# Side-chain substitutions in a minibinder against 4a-hydroxytetrahydrobiopterin dehydratase

Target, 4a-hydroxytetrahydrobiopterin dehydratase from Bacillaceae: MSQIKKTAKALPGWTVEGEALWRTFTFDHFLKGIDFVQNVAAYSEGAQHHPVITIDHTAVSIKWTTVDEGKLTQKDIDAAKACNQFFEN

Starting minibinder, 89 residues: QSYRVRARRDRAENVILVRLSRVVDGRPEPPLVTFNSADPAIIAAGLEIIEDAEDGYLLPGVEASDSFRVLVAKAHALFQRIMRRAAAR

The predicted pose of the binder on its target:
Amino acid sequence: MSQIKKTAKALPGWTVEGEALWRTFTFDHFLKGIDFVQNVAAYSEGAQHHPVITIDHTAVSIKWTTVDEGKLTQKDIDAAKACNQFFEN
Amino acid sequence: QSYRVRARRDRAENVILVRLSRVVDGRPEPPLVTFNSADPAIIAAGLEIIEDAEDGYLLPGVEASDSFRVLVAKAHALFQRIMRRAAAR
Repeated sequence: MSQIKKTAKALPGWTVEGEALWRTFTFDHFLKGIDFVQNVAAYSEGAQHHPVITIDHTAVSIKWTTVDEGKLTQKDIDAAKACNQFFEN
Repeated sequence: QSYRVRARRDRAENVILVRLSRVVDGRPEPPLVTFNSADPAIIAAGLEIIEDAEDGYLLPGVEASDSFRVLVAKAHALFQRIMRRAAAR
């Protein structure tokens, strides 16, 4: 297992599937999920690294992978940590 | 590169979708952001906006220069327009 995958598997709340990090964040109501997504979008713009986001009512699922490299990279790990920070604050 | 925001019905999953996709060589890539709902009132409201269009409703005013934050906000605004229409029914 690569060092990137070892680090990724240690991330609280995230699941490694193939070359992607997945997490579903659940909120009390829709607008709190939207506030979270807005923070993620701002991060993505600044980092120039875009997730896949699915919003289903109060459940927000986020996927990070580095498409250009076809694998997980440090960009994905950093982005997943940022999402955890947005969710906790 | 360019983007599109589209509302459509997914008949197999019985949901209404609003999707943000990157467009490369005139073809949309898999969506970056998806808002969905299985709520019958929201589906009905979404179908009124889509009308009979086979490809759904393509949101106008999505610009190649839009930042990712702006693109997400536009997709959310279209989804919110559908939800407001559902509430008014």

The target site combines a strand, V52 to D56, with a helical surface running from hydrophobic F30 and I34, past small A41 and A42, to E45. Binder strand 3 pairs with the target strand through backbone hydrogen bonds from L32, T34 and N36, while binder helix 2 lies along the helical surface.

All structures and binding outcomes described here are computed rather than measured. Each step makes substitutions in the template, the best binder so far, and is judged against it.

## Step 1: V33W+S67N

The V33W+S67N variant is predicted to be strongly destabilizing for binding. In the template, V33 rests against target I53, and loop residue S67 against target E45. The variant has no reliable bound structure. Tryptophan may crowd the paired strands, but its effect cannot be separated from the loop change.

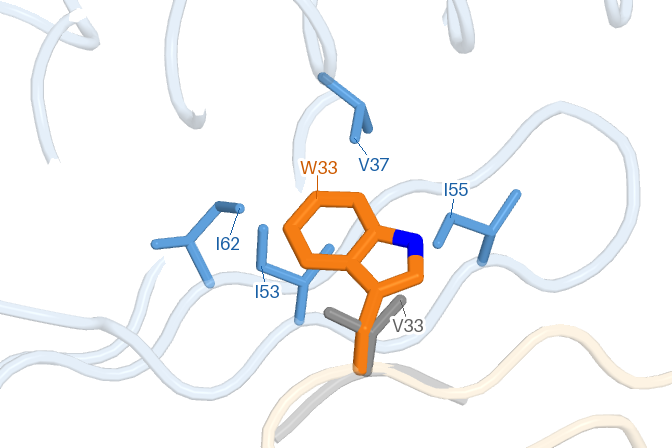
V33W laid onto the template's pose near target V37, I53, I55 and I62, with the old side chain gray, the new one orange and target residues blue. These views use one predicted model apiece and draw its polar contacts as dashes; the description keeps to bonds found in a majority of the models.

## Step 2: F68Q

For F68Q, the prediction is greatly reduced binding. The phenylalanine, on binder helix 2, lies against target A41, S44, H50 and P51; with glutamine, no convincing complex forms in the model. A flexible polar amide is probably a poor replacement for the ring's broad nonpolar face.

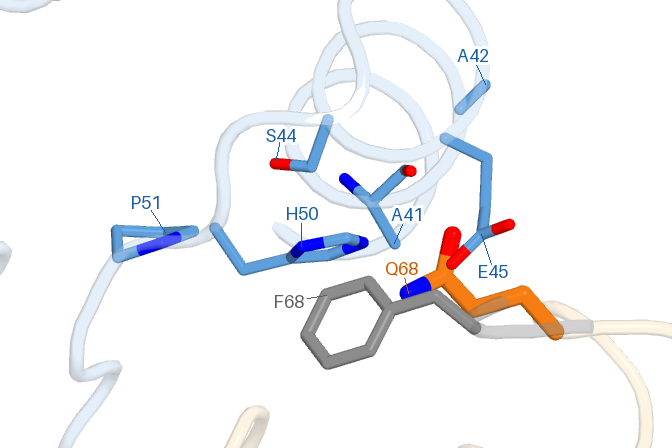
F68Q with target A41, A42, S44, E45, H50 and P51.

## Step 3: R69P

R69P greatly strengthens predicted binding. Arginine at this helix 2 position only grazes target A41 and E45, whereas proline settles against both and against A42. Binder F68 also gains a backbone hydrogen bond to target E45. The compact ring plausibly fits the shallow alanine surface and may steady the start of the helix. R69P enters the template.

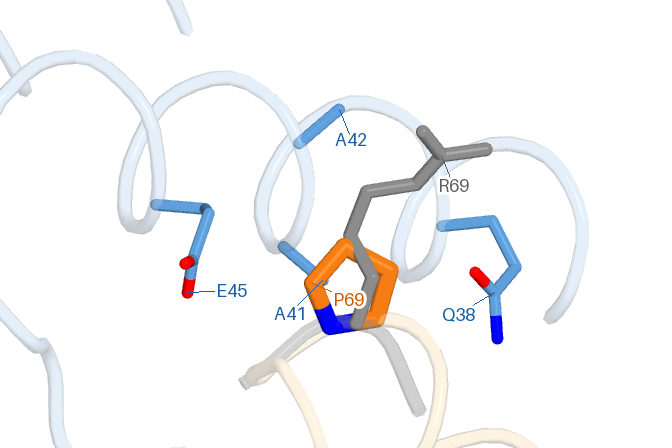
R69P with target Q38, A41, A42 and E45.

## Step 4: F35W

In the F35W variant, modelled recognition of the target is far poorer. F35 projects from binder strand 3 onto target I34 and I55, and the variant cannot be placed with confidence. Tryptophan is still aromatic, so the greater bulk of its fused rings is the likely difficulty.

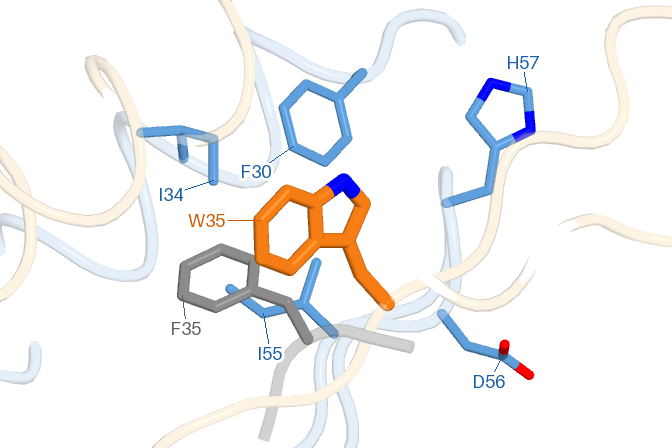
F35W with target F30, I34, I55, D56 and H57.

## Step 5: F35P

The computed effect of F35P on binding is severely detrimental. The ring that meets target I34 and I55 is gone, and no dependable binding mode remains. Proline lacks a backbone NH and has restricted geometry, so it probably also distorts the binder's pairing strand.

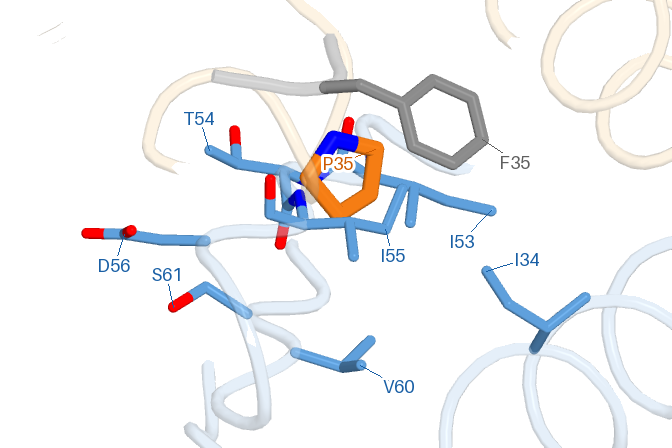
F35P laid onto the template's pose near target I34, I53, T54, I55 and D56.

## Step 6: T34L+F35V

Binding is evaluated for T34L+F35V, which is predicted to hurt it badly. Template T34 makes backbone hydrogen bonds with target I53 and I55, while F35 covers target I34 and I55. The variant's placement is uncertain. Valine may be too short to reach, or leucine may disturb the pairing.

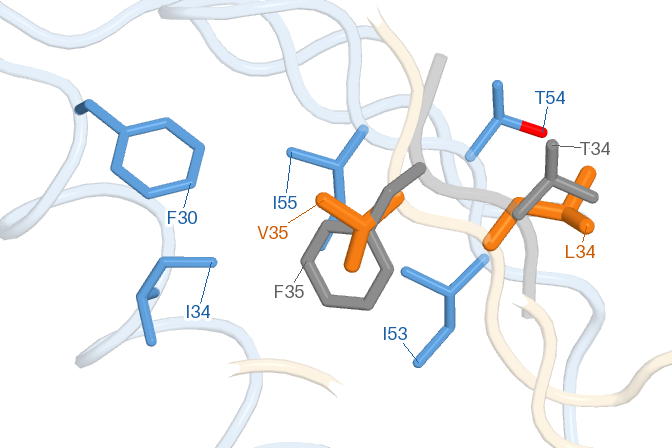
T34L+F35V with target F30, I34, I53, T54 and I55.

## Step 7: F79Y

The F79Y variant is predicted to be stabilizing for binding. Both rings, projecting from binder helix 2, lie against target F30, so the contacts do not explain the gain. Tyrosine may suit a partly exposed position, where its hydroxyl can face water. F79Y joins R69P in the template.

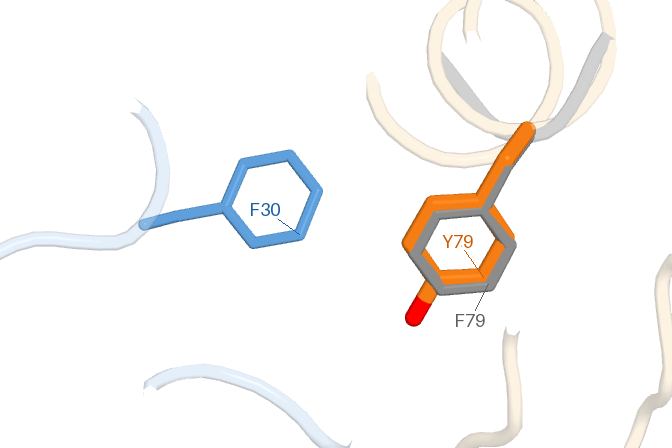
F79Y with target F30.

## Step 8: V72Y

For V72Y, the prediction is sharply reduced binding. In the current template, this helix 2 valine lightly touches target V37, Q38 and A41. Tyrosine yields no trustworthy complex, perhaps because the hydroxyl at its tip finds neither room nor a hydrogen-bond partner.

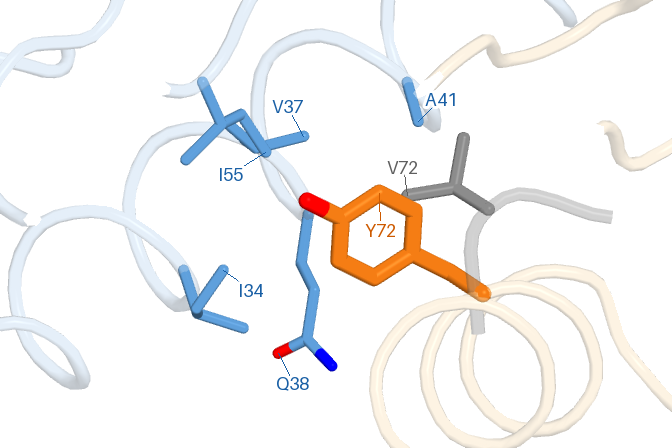
V72Y with target I34, V37, Q38, A41 and I55.

## Step 9: R22Y+P69K

R22Y+P69K greatly weakens predicted binding. Template P69 fits against target A41, A42 and E45 and has a backbone hydrogen bond to Q38; lysine loses that bond and merely skims the surface. On binder strand 2, R22 brushes target H50, while tyrosine makes no lasting contact. Binder F35 also loses target F30, and binder S67 loses target E45. Removing the proline is the likelier cause, although this pair does not isolate it.

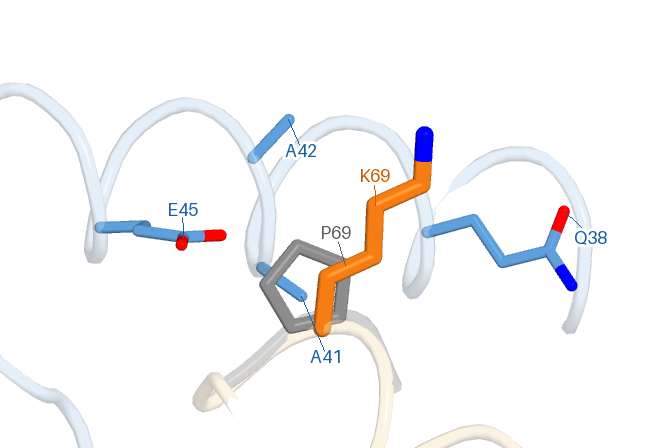
P69K with target Q38, A41, A42 and E45.

## Step 10: P69A

In the P69A variant, predicted recognition is far poorer. Alanine keeps contact with target A41 but gives up the packing against A42 and E45 and the bond to Q38. Small size alone appears insufficient, which points to proline's shape or rigidity.

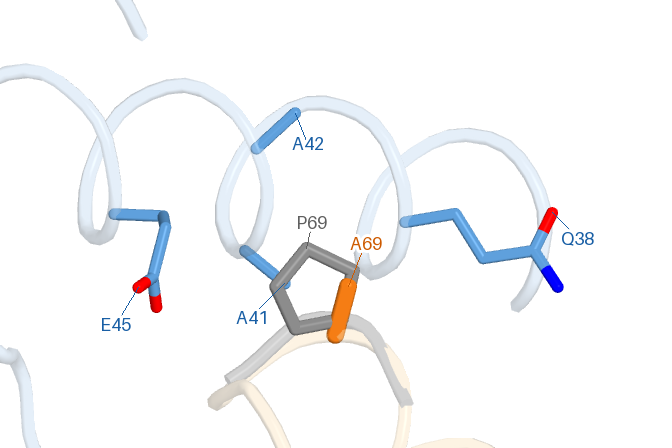
P69A with target Q38, A41, A42 and E45.

## Step 11: A73E

The computed effect of A73E on binding is roughly neutral. Either side chain on binder helix 2 makes only glancing contact with target Q38, suggesting a peripheral position where a charge can stay solvated. The template keeps A73.

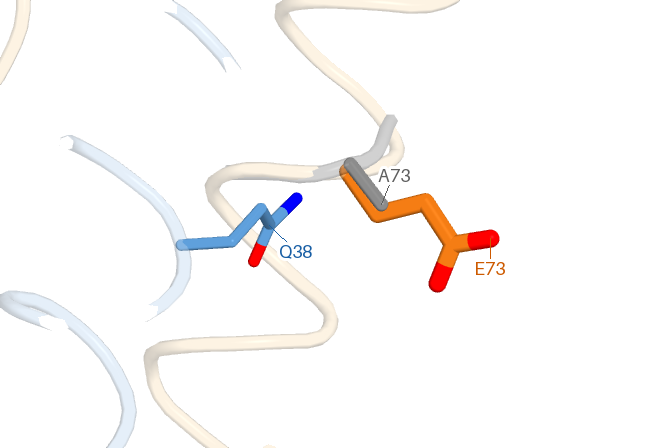
A73E with target Q38.

## Step 12: F35Y

F35Y, when evaluated, hurts predicted binding. Template F35 now contacts target F30, I34 and I55; tyrosine retains the isoleucines but loses F30. Accommodating a hydroxyl in this hydrophobic cluster may shift the ring.

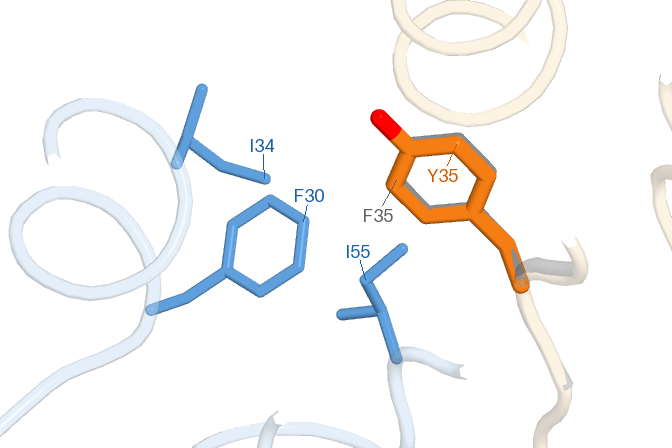
F35Y with target F30, I34 and I55.

## Step 13: R19E+N36R

The R19E+N36R variant is predicted to be stabilizing for binding. On binder strand 3, R36 preserves asparagine's backbone bond to target I55 and its contact with D56, adding packing against T54 and a salt bridge to D56. Position 19, on binder strand 2, has no persistent target contact before or after. The new charge pair is a plausible explanation, but neither substitution is tested alone. Both enter the template.

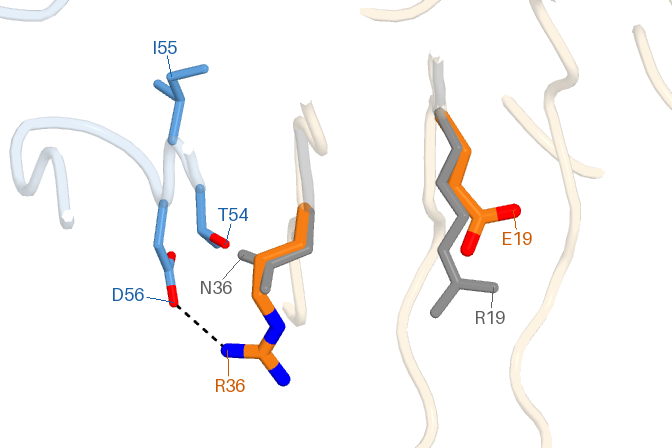
R19E+N36R with target T54, I55 and D56.

## Step 14: M83R

For M83R, the prediction is essentially no change in binding. Arginine on binder helix 2 rests against target F30 as methionine does, presumably through its aliphatic stem. The template keeps M83.

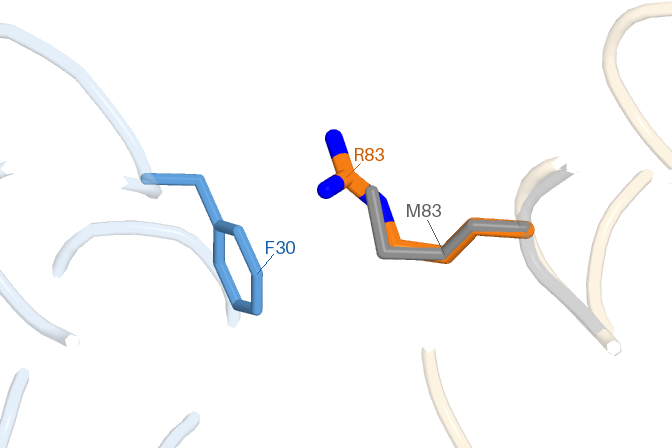
M83R with target F30.

## Step 15: R11A+F35L

R11A+F35L leaves predicted binding about the same. Binder loop position 11 has no regular target contact in either form. L35 holds target F30 and I55 but loses I34, so an aliphatic side chain seems able to do much of the ring's work. Neither substitution is carried forward.

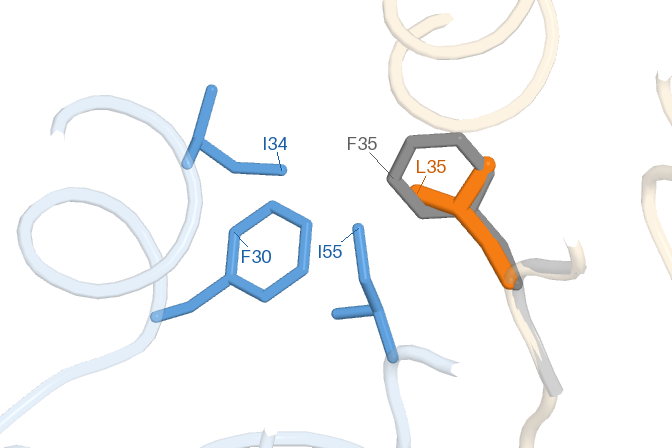
F35L with target F30, I34 and I55.

## Step 16: F35M+M83Q

In the F35M+M83Q variant, modelled recognition is intact, with no clear gain. M35 keeps target I55 but loses F30 and I34, and Q83 only brushes the F30 ring that M83 rests against. Binder V72 gains contact with target Q38, which may offset these losses. The template is unchanged.

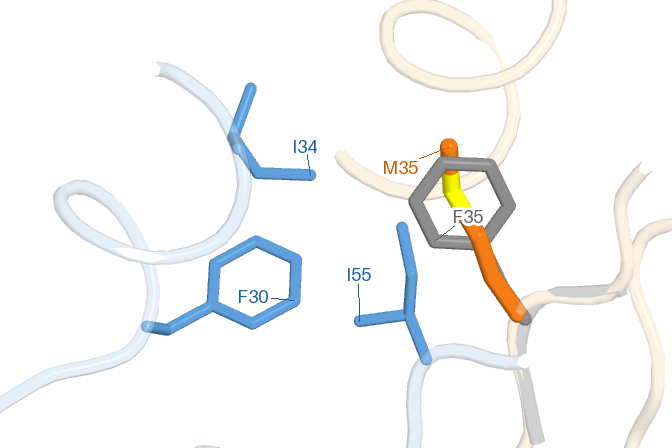
F35M with target F30, I34 and I55.

## Step 17: R22N+V72F

The predicted effect of R22N+V72F on binding is about neutral. Binder N22 loses arginine's light touch on target H50. F72 exchanges valine's contact with target A41 for I34, V37, Q38 and I55, while binder P69 loses its bond to Q38. Gains and losses may cancel, and neither substitution is kept. That a ring fits here suggests the hydroxyl is the difficulty in V72Y.

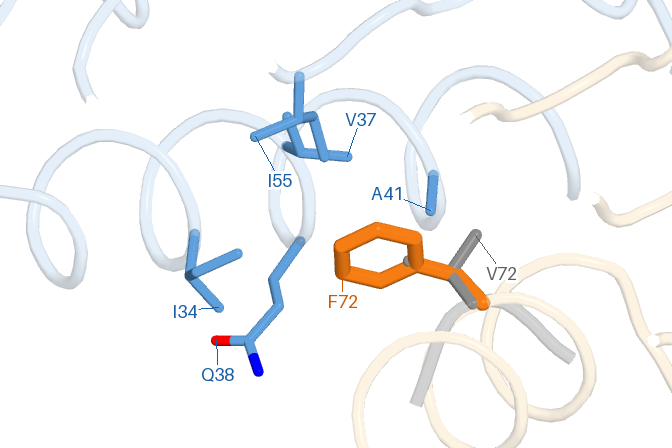
V72F with target I34, V37, Q38, A41 and I55.

## The resulting design: R19E+N36R+R69P+F79Y

The best design has a confidently modelled interface and is predicted to bind far better than the starting minibinder.

Final sequence: QSYRVRARRDRAENVILVELSRVVDGRPEPPLVTFRSADPAIIAAGLEIIEDAEDGYLLPGVEASDSFPVLVAKAHALYQRIMRRAAAR

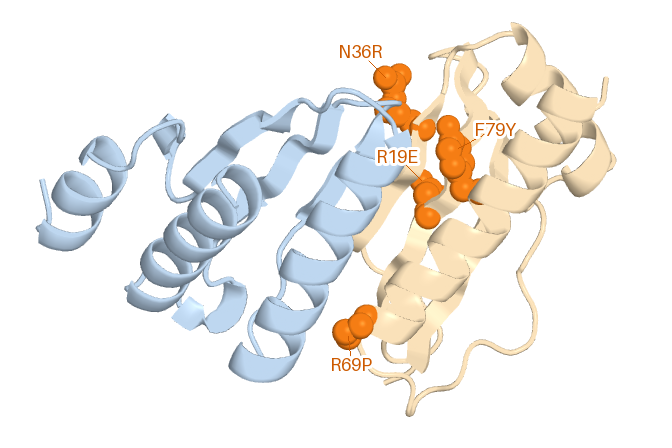
The whole final complex, with the target pale blue, the binder pale orange and the side chains changed by R19E+N36R+R69P+F79Y as orange spheres.

## What the target wants from a binder

The predictions favor a binder strand whose backbone at positions 32, 34 and 36 pairs with target I53 and I55. Position 35 calls for a fairly large nonpolar side chain facing target F30, I34 and I55. Phenylalanine serves, and leucine and methionine are tolerated in the combinations tried; tyrosine is worse, and tryptophan and proline far worse. Arginine at 36, opposite target D56, is favored together with E19.

On helix 2, the predictions favor phenylalanine at 68 against target H50 and P51, proline at 69 against target A41 and A42, and tyrosine at 79 against target F30. Position 72 suits valine, accepts phenylalanine alongside R22N, and disfavors tyrosine. Positions 73 and 83 are more permissive and tolerate the charged residues tried.

By these predictions, a design should avoid replacing P69, putting a polar amide at 68, or adding a ring hydroxyl at 35 or 72. V33W+S67N and T34L+F35V are also strongly disfavored as pairs, though the share of each substitution remains unresolved.